# Designing a minibinder against a Streptomyces acyl-CoA dehydrogenase

The target is an acyl-CoA dehydrogenase from Streptomyces, possibly a single domain of the protein. Its site is a largely helical surface where hydrophobic and charged side chains lie close together.

Target sequence: MRQERHTGKLGNRACDHGRLSFTDVRVPEENLLGKPGSGYEALTRVFTRERTFLAAVCTARAATMLDRATTYARGRAVLGRPLLQHQAIAFRLAELDAELALIEQYTDAVFQRLQEDAAALRQASIAKLRASRLERECADLLLQLHGGAGYLEGGPVERGYRDARAYALAGGADEALLHLIAGHPRTDV

Starting binder, 65 residues: MSERQREYLKSFFKDFAKEVAEAKEEFADEEDEEIRELAKEVLEEKLDVIEELYEWVLEEWDDFD

Structure prediction before any mutation:
């Protein structure tokens, strides 16, 4: 005999995250977005600027990590060749560098929309989502390339990894950003 | 990071703090107490997070010269 009780505890935990009282500030802050009224419009501007700022910071940190990863891969040899000459490493760095180029330009365009006082919540959400993901991927690669030395507490590689994970939550978790993006038409400005 | 992005980040926090203050004022008259308190808490949290990140940005970039 089996009683279905264990999955219920896990499901209750997920429901608790989505249904806790407002006094715990566990209700997703995204419920404050998209409502009419001057207060809600002011909130939208704050969220938009926060997400744009985070996108710029994440993008800058990703660029720094890519530079460090490339320099490290150039100077470290495995199997008689610099890591940079191993195709798997070179191609991974190239993929991240290509993504960085795209995200940098998109984030600049979002800044321009803000300077023109144009609505940009969706665009800022896209920029933050992709920039924070890129930063995490760059931090993971840098950590992987350094092996055990990258786990030394307080070092730049470990600090970069910790910070990249924190930015996944600040300014809107990925799921909240995706929900917002999915709910707006692609041609909506 | 581009020079434009760097300059933008250095000036950002002051303007952001002003927008947070404006949003708080807009919600001061919200009749729904639960919504008013939620908005206040969310705005204060965002300001704290952005301030921490801004301080980190200044430290990290000064270290890199």
């Amino acid at each position: 005999m089996r009683q279905e009780r264990h999955t219920g505890k896990l499901g209750n935990r997920a429901c608790d995250h989505g249904r806790l009282s407002f006094t715990d500030v566990r209700v997703p802050e995204e419920n404050l977005l998209g409502k009419p009224g001057s207060g809600y419009e002011a909130l939208t501007r704050v969220f938009t600027r926060e997400r744009t700022f985070l996108a710029a910071v994440c993008t800058a940190r990703a660029a720094t990590m890519l530079d460090r990863a490339t320099t490290y891969a150039r100077g470290r040899a495995v199997l008689g060749r610099p890591l940079l000459q191993h195709q798997a490493i070179a191609f991974r760095l190239a993929e991240l560098d290509a993504e960085l180029a795209l995200i940098e330009q998109y984030t600049d365009a979002v800044f321009q929309r803000l300077q023109e006082d144009a609505a940009a919540l969706r665009q800022a959400s896209i920029a933050k989502l992709r920039a924070s993901r890129l930063e995490r991927e760059c931090a993971d690669l840098l950590l992987q390339l350094h092996g055990g030395a990258g786990y030394l507490e307080g070092g730049p590689v470990e600090r970069g990894y910790r910070d990249a994970r924190a930015y996944a939550l600040a300014g809107g978790a990925d799921e909240a950003l995706l929900h917002l993006i999915a709910g707006h038409p692609r041609t909506d400005v | 990071m581009s020079e434009r992005q760097r300059e933008y980040l250095k000036s950002f926090f002051k303007d952001f703090a002003k927008e947070v203050a404006e949003a708080k004022e807009e919600f001061a008259d919200e009749e729904d107490e639960e919504i008013r308190e939620l908005a206040k808490e969310v705005l204060e949290e965002k300001l704290d997070v952005i301030e921490e990140l801004y301080e980190w940005v200044l430290e990290e970039w000064d270290d890199f010269d």

All structures and binding outcomes here are computational predictions, not measurements. The binder meets the site with two helices. Each candidate adds one or more swaps to the incumbent, the best design so far, and is compared with it. Swaps always refer to binder residues.

## 1. p.Met1Phe, p.Glu26Trp and p.Leu43Met

This candidate is predicted to bind more weakly, so the starting design remains the incumbent. In the first helix, binder Trp26 still lies against target Ser38 and Gly39 but loses the glutamate's hydrogen bond to Ser38. Binder Phe1 adds packing on target Ala56 and Ala60, while binder Met43 keeps the leucine's partners. The pose moves, and binder Leu38 leaves target Leu32. The lost hydrogen bond may matter, but no swap can be blamed individually.

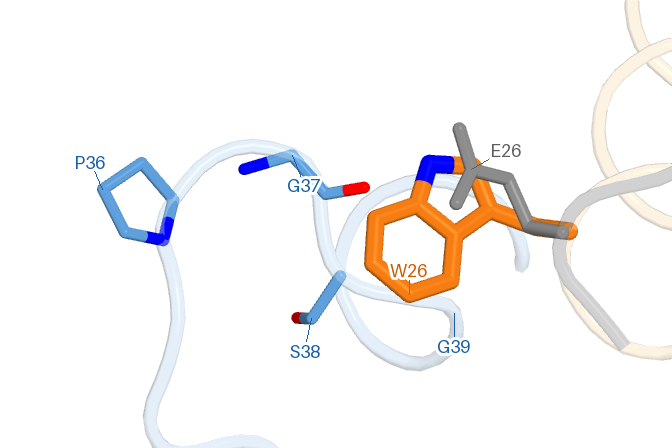
The p.Glu26Trp swap near target Ser38 and Gly39, with the old binder laid onto the new pose, the old side chain gray, the new one orange and target residues blue. Each close-up shows one of several predicted models, with close polar atoms joined by dashes; a bond that most other predictions lack is treated as absent in the text.

## 2. p.Lys46Tyr

The result is a large predicted loss, and the swap is dropped. Binder Lys46, in the second helix, packs on target Phe47 and forms salt bridges with target Glu29 and Glu50. Tyrosine keeps the packing and hydrogen-bonds to Glu29, but it is uncharged and both bridges disappear. The two acidic side chains probably need a positive partner between them.

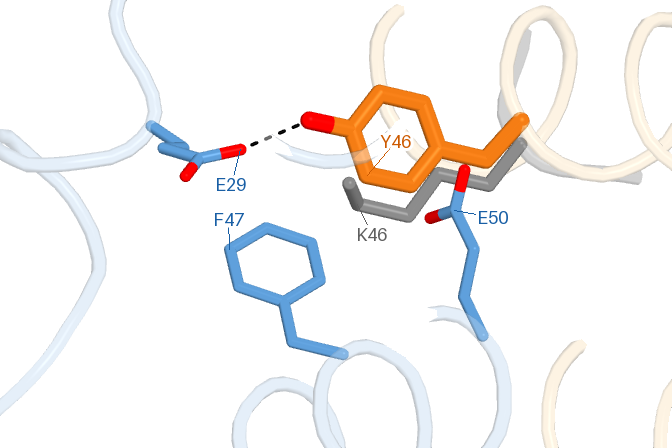
The p.Lys46Tyr swap among target Glu29, Phe47 and Glu50, with the old binder laid onto the new pose.

## 3. p.Phe12Leu

This swap is predicted to be beneficial and enters the incumbent. Binder Phe12, in the first helix, rests on target Arg49 and Phe53. Leucine keeps Phe53 and trades Arg49 for target Thr52 and Phe111, a less polar setting. As the pose adjusts, binder Tyr8 reaches target Ala56 and binder Phe13 reaches Phe53, although binder Arg4 loses its salt bridge to target Asp108. The gain may come from reseating the helix more than from leucine itself.

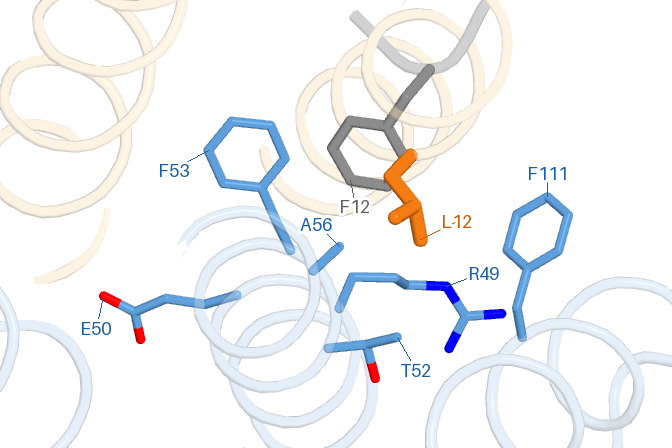
The p.Phe12Leu swap with target Arg49, Thr52, Phe53 and Phe111.

## 4. p.Tyr8Arg, p.Leu9Ile and p.Leu53Thr

Superior by the score, this candidate becomes the incumbent with all three swaps. Binder Tyr8 offers target Asp108 a hydrogen bond, whereas Arg8 forms salt bridges with both Asp108 and target Glu104 and still packs on target Phe111. Binder Ile9 keeps target Phe53, Ala56 and Val57, and binder Thr53 keeps target Phe53 and Tyr167. The pose shifts and binder Arg4 regains Asp108. Charge pairing at this acidic patch is a plausible cause, though the arginine is not tested alone.

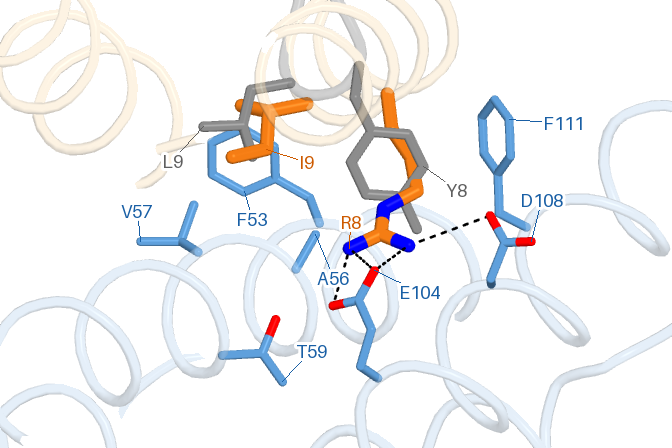
The p.Tyr8Arg and p.Leu9Ile swaps with target Phe53, Ala56, Val57, Glu104, Asp108 and Phe111.

## 5. p.Gln5Arg

The predicted effect is neutral, and glutamine stays. Binder Arg5 keeps the contact with target Ala60 and adds a salt bridge to target Glu104, while binder Glu60 loses its bridge to target Arg61. Since binder Arg8 already pairs with Glu104, another cation may add little.

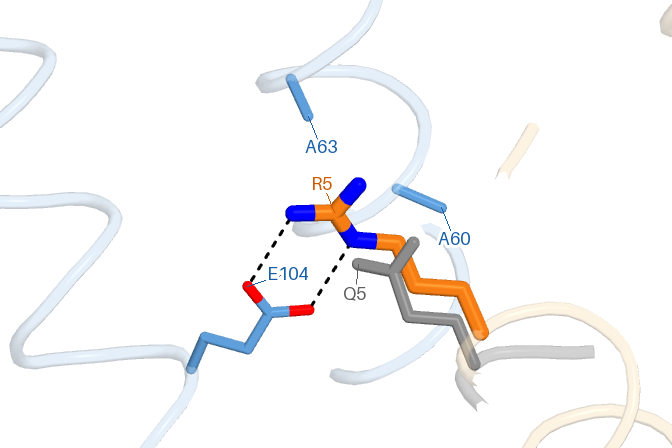
The p.Gln5Arg swap with target Ala60, Ala63 and Glu104.

## 6. p.Asp15Leu, p.Leu38Gly and p.Lys46Arg

Predicted binding is about unchanged, so the incumbent stands. Binder position 15 only grazes the target with either side chain. Binder Gly38 gives up the leucine's packing on target Val27 and Leu32, and the pose moves. Binder Arg46 preserves the salt bridges to target Glu29 and Glu50. Set beside the tyrosine result, this suggests that positive charge is what position 46 needs, although the accompanying swaps blur the comparison.

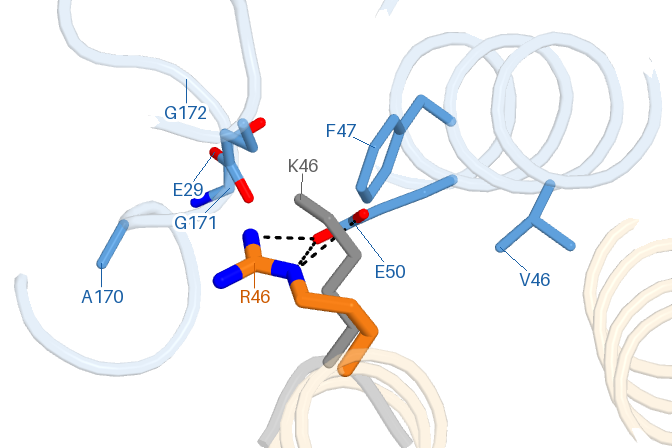
The p.Lys46Arg swap with target Glu29, Phe47 and Glu50.

## 7. p.Ser2Asn

This swap is predicted to be neutral and is not kept. Binder position 2 lies in the N-terminal loop, where neither small polar residue makes lasting contact with the target.

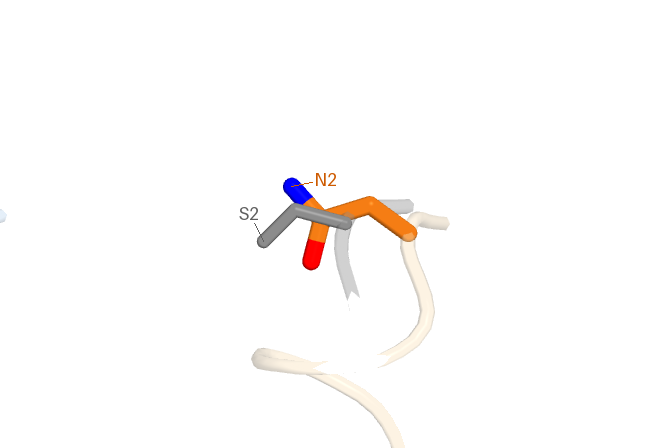
The p.Ser2Asn swap, with no target residue near enough to draw.

## 8. p.Glu60Tyr

The score hardly moves, leaving the incumbent in place. Late in the second helix, binder Glu60 forms a salt bridge with target Arg61, while tyrosine merely brushes target Thr64. Binder Trp56 picks up packing on Arg61, so the bridge may be either minor or compensated.

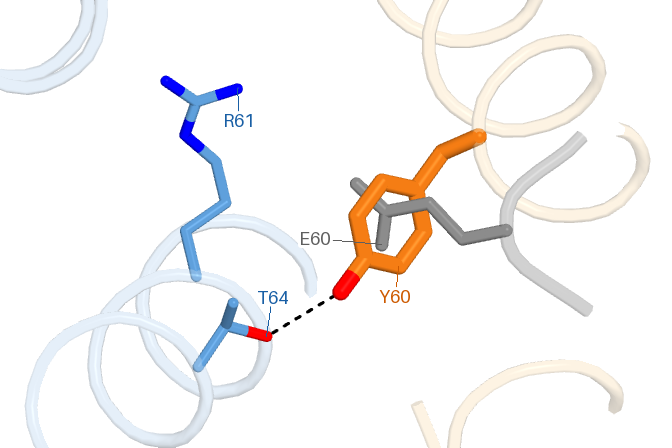
The p.Glu60Tyr swap with target Arg61 and Thr64.

## 9. p.Thr53Val

Neither a gain nor a loss is predicted, and threonine is retained. Binder Val53 has a similar shape, keeps target Phe53 and Tyr167, and adds target Val57. The threonine hydroxyl appears dispensable, and the extra nonpolar contact brings no clear benefit.

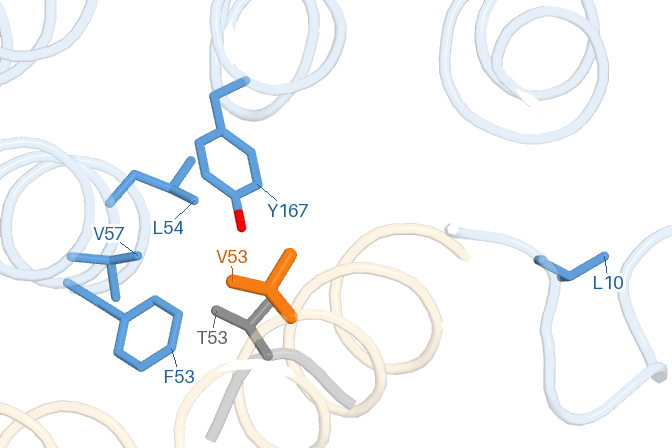
The p.Thr53Val swap with target Phe53, Val57 and Tyr167.

## 10. p.Phe13Tyr, p.Glu19Trp and p.Glu60Asn

Together these swaps are predicted to be neutral, and none is carried forward. Binder Trp19 lies against target Arg45 and Arg49 but lacks the glutamate's salt bridges to them. Binder Tyr13 has looser contact with target Phe53, and binder Asn60 lets go of target Arg61. Meanwhile, binder Thr53 gains a hydrogen bond to target Tyr167. An aromatic ring against arginines may partly replace charge pairing, or these exposed bridges may be worth little.

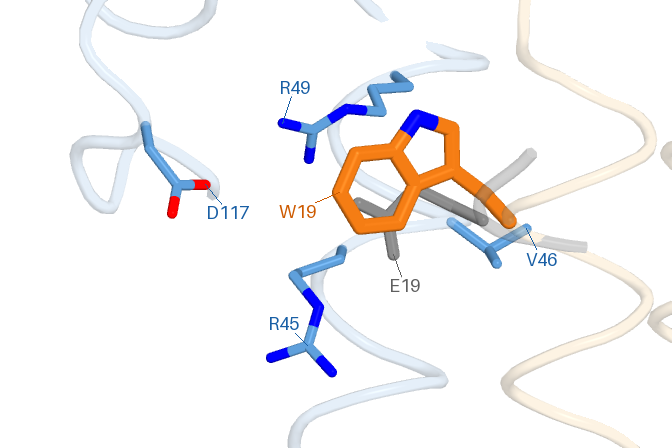
The p.Glu19Trp swap with target Arg45, Val46 and Arg49.

## 11. p.Ala23Val, p.Glu34Arg and p.Glu60Phe

This candidate scores level with the incumbent and is set aside. The larger binder Val23 extends from target Ala42 to Val46. Binder position 34 stays clear of the target, and binder Phe60 loses the bridge to target Arg61. Binder Glu26 exchanges its hydrogen bond with target Ser38 for a salt bridge with target Arg45, so gains and losses may cancel.

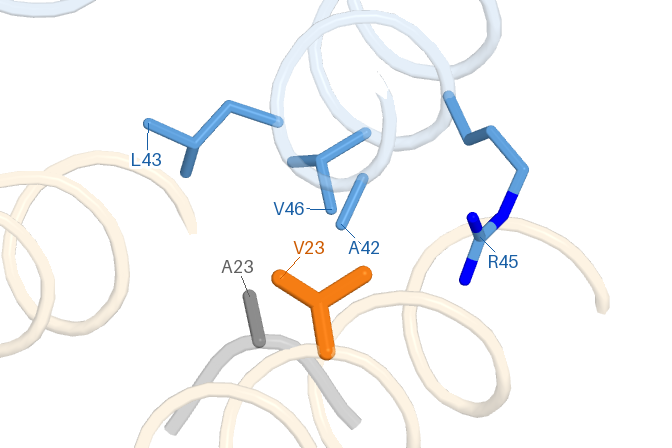
The p.Ala23Val swap with target Ala42, Arg45 and Val46.

## 12. p.Leu12Phe

Restoring phenylalanine is predicted to be neutral, so leucine stays. Binder Phe12 now keeps the leucine's partners, target Thr52, Phe53 and Phe111, and adds target Ala56 and Thr107. The pose shifts, with binder Arg4 taking over target Glu104 from binder Arg8. Unlike in the starting design, the ring reaches Phe111, which suggests that placement in this pocket matters more than the choice between these two residues.

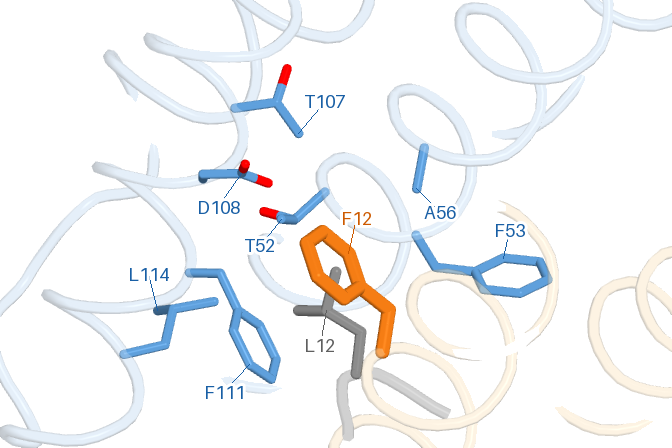
The p.Leu12Phe swap with target Thr52, Phe53, Ala56, Thr107 and Phe111.

## 13. p.Glu19Asp, p.Ile50Glu and p.Trp56Val

No clear change in binding is predicted, and the incumbent holds. The shorter binder Asp19 bridges to target Arg49 but no longer to Arg45. Binder Glu50 keeps the isoleucine's packing, including target Phe53 and Leu54, yet brings a like charge close to the target's own Glu50. Binder Val56 loses most of the tryptophan's contact with target Tyr167. Binder Asp15 gains a bridge to Arg49, but the contacts do not really explain this tolerance.

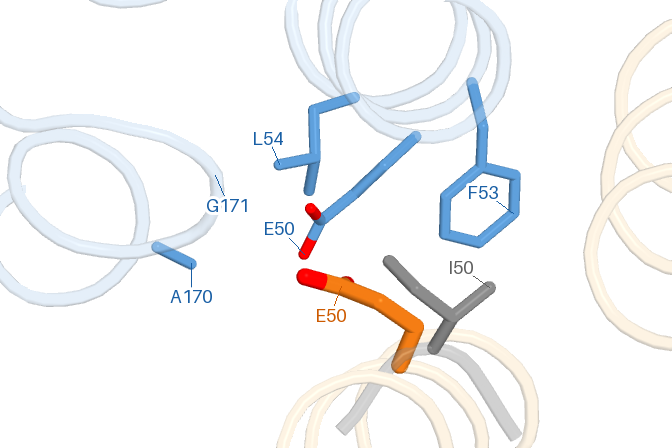
The p.Ile50Glu swap with target Glu50, Phe53 and Leu54.

## 14. p.Leu38Phe, p.Asp48Ser and p.Thr53Leu

The combination is neutral by the score and is not adopted. In a shifted pose, binder Phe38 adds target Pro28 and Glu29 to its contacts with Val27 and Leu32. Binder Leu53 adds target Val57, and binder position 48 remains out of contact. Candidates with glycine and phenylalanine at position 38 both match the incumbent, so packing at this edge seems secondary.

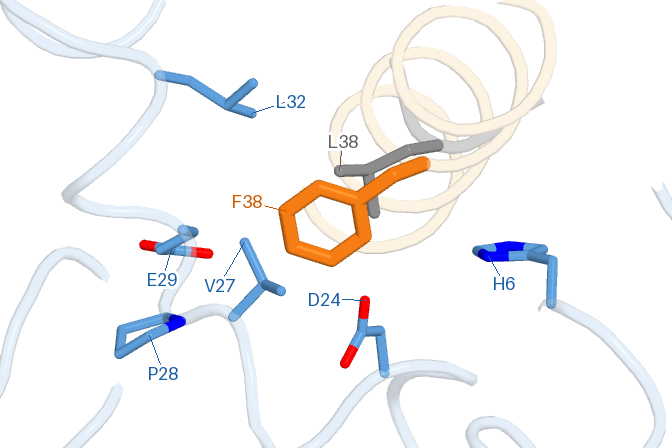
The p.Leu38Phe swap with target Val27, Pro28, Glu29 and Leu32.

## 15. p.Ile50Val

Predicted binding stays much the same, and isoleucine is kept. One carbon smaller, binder Val50 holds target Phe53 but releases target Glu50 and Leu54 as the pose shifts. Those two contacts appear to contribute little.

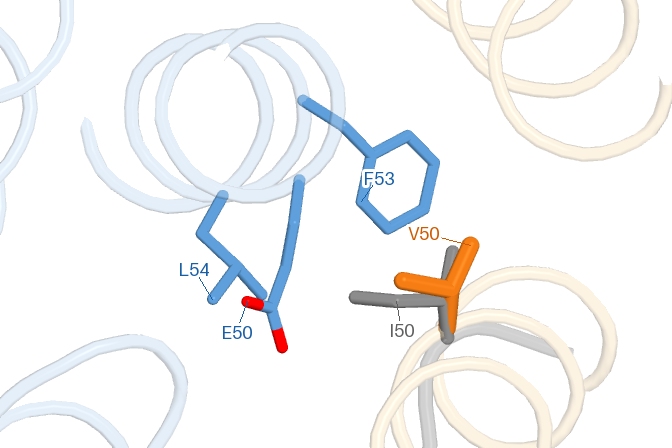
The p.Ile50Val swap with target Glu50, Phe53 and Leu54.

## The final design

The best design is candidate 4, carrying p.Tyr8Arg, p.Leu9Ile, p.Phe12Leu and p.Leu53Thr. It is predicted to bind far more tightly than the starting design, and its interface is modelled with confidence.

Final sequence: MSERQRERIKSLFKDFAKEVAEAKEEFADEEDEEIRELAKEVLEEKLDVIEETYEWVLEEWDDFD

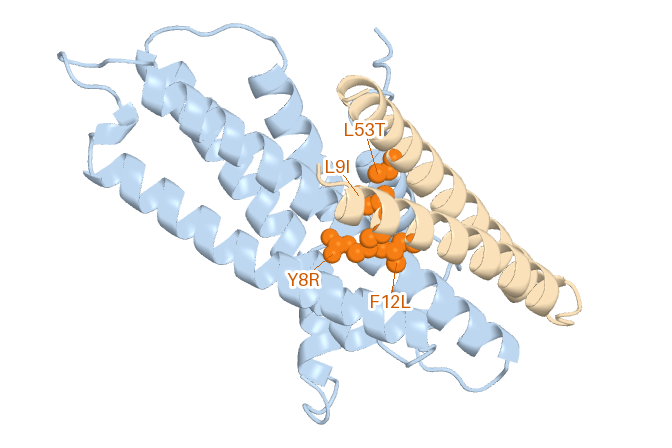
The final complex, with the target pale blue, the binder pale orange and side chains that differ from the start as orange spheres.

## What this target wants

The predictions favor a hydrophobic center with positive charges on either side. Binder Ile9, Leu12, Phe13, Ile50, Thr53 and Tyr54 gather around target Phe53. Position 12 suits a hydrophobic side chain that also reaches target Thr52 and Phe111, and either leucine or phenylalanine serves in the final setting. Binder Phe16, Val20, Phe27 and Leu43 extend the packing over target Val46 and Leu43, though none is varied alone.

The clearest predicted preference is a cation at binder position 46, lysine or probably arginine, facing target Glu29 and Glu50. On the other side, the favored design sets binder Arg4 and Arg8 against the acidic patch of target Glu104 and Asp108, where a further arginine adds no clear gain.

Binder positions 2, 50, 53 and 60 tolerate the swaps tried, and added contacts alone are no guarantee of a predicted gain. The main thing to avoid is losing the charge at position 46, as tyrosine does. Combining Phe1, Trp26 and Met43 is also predicted to be deleterious.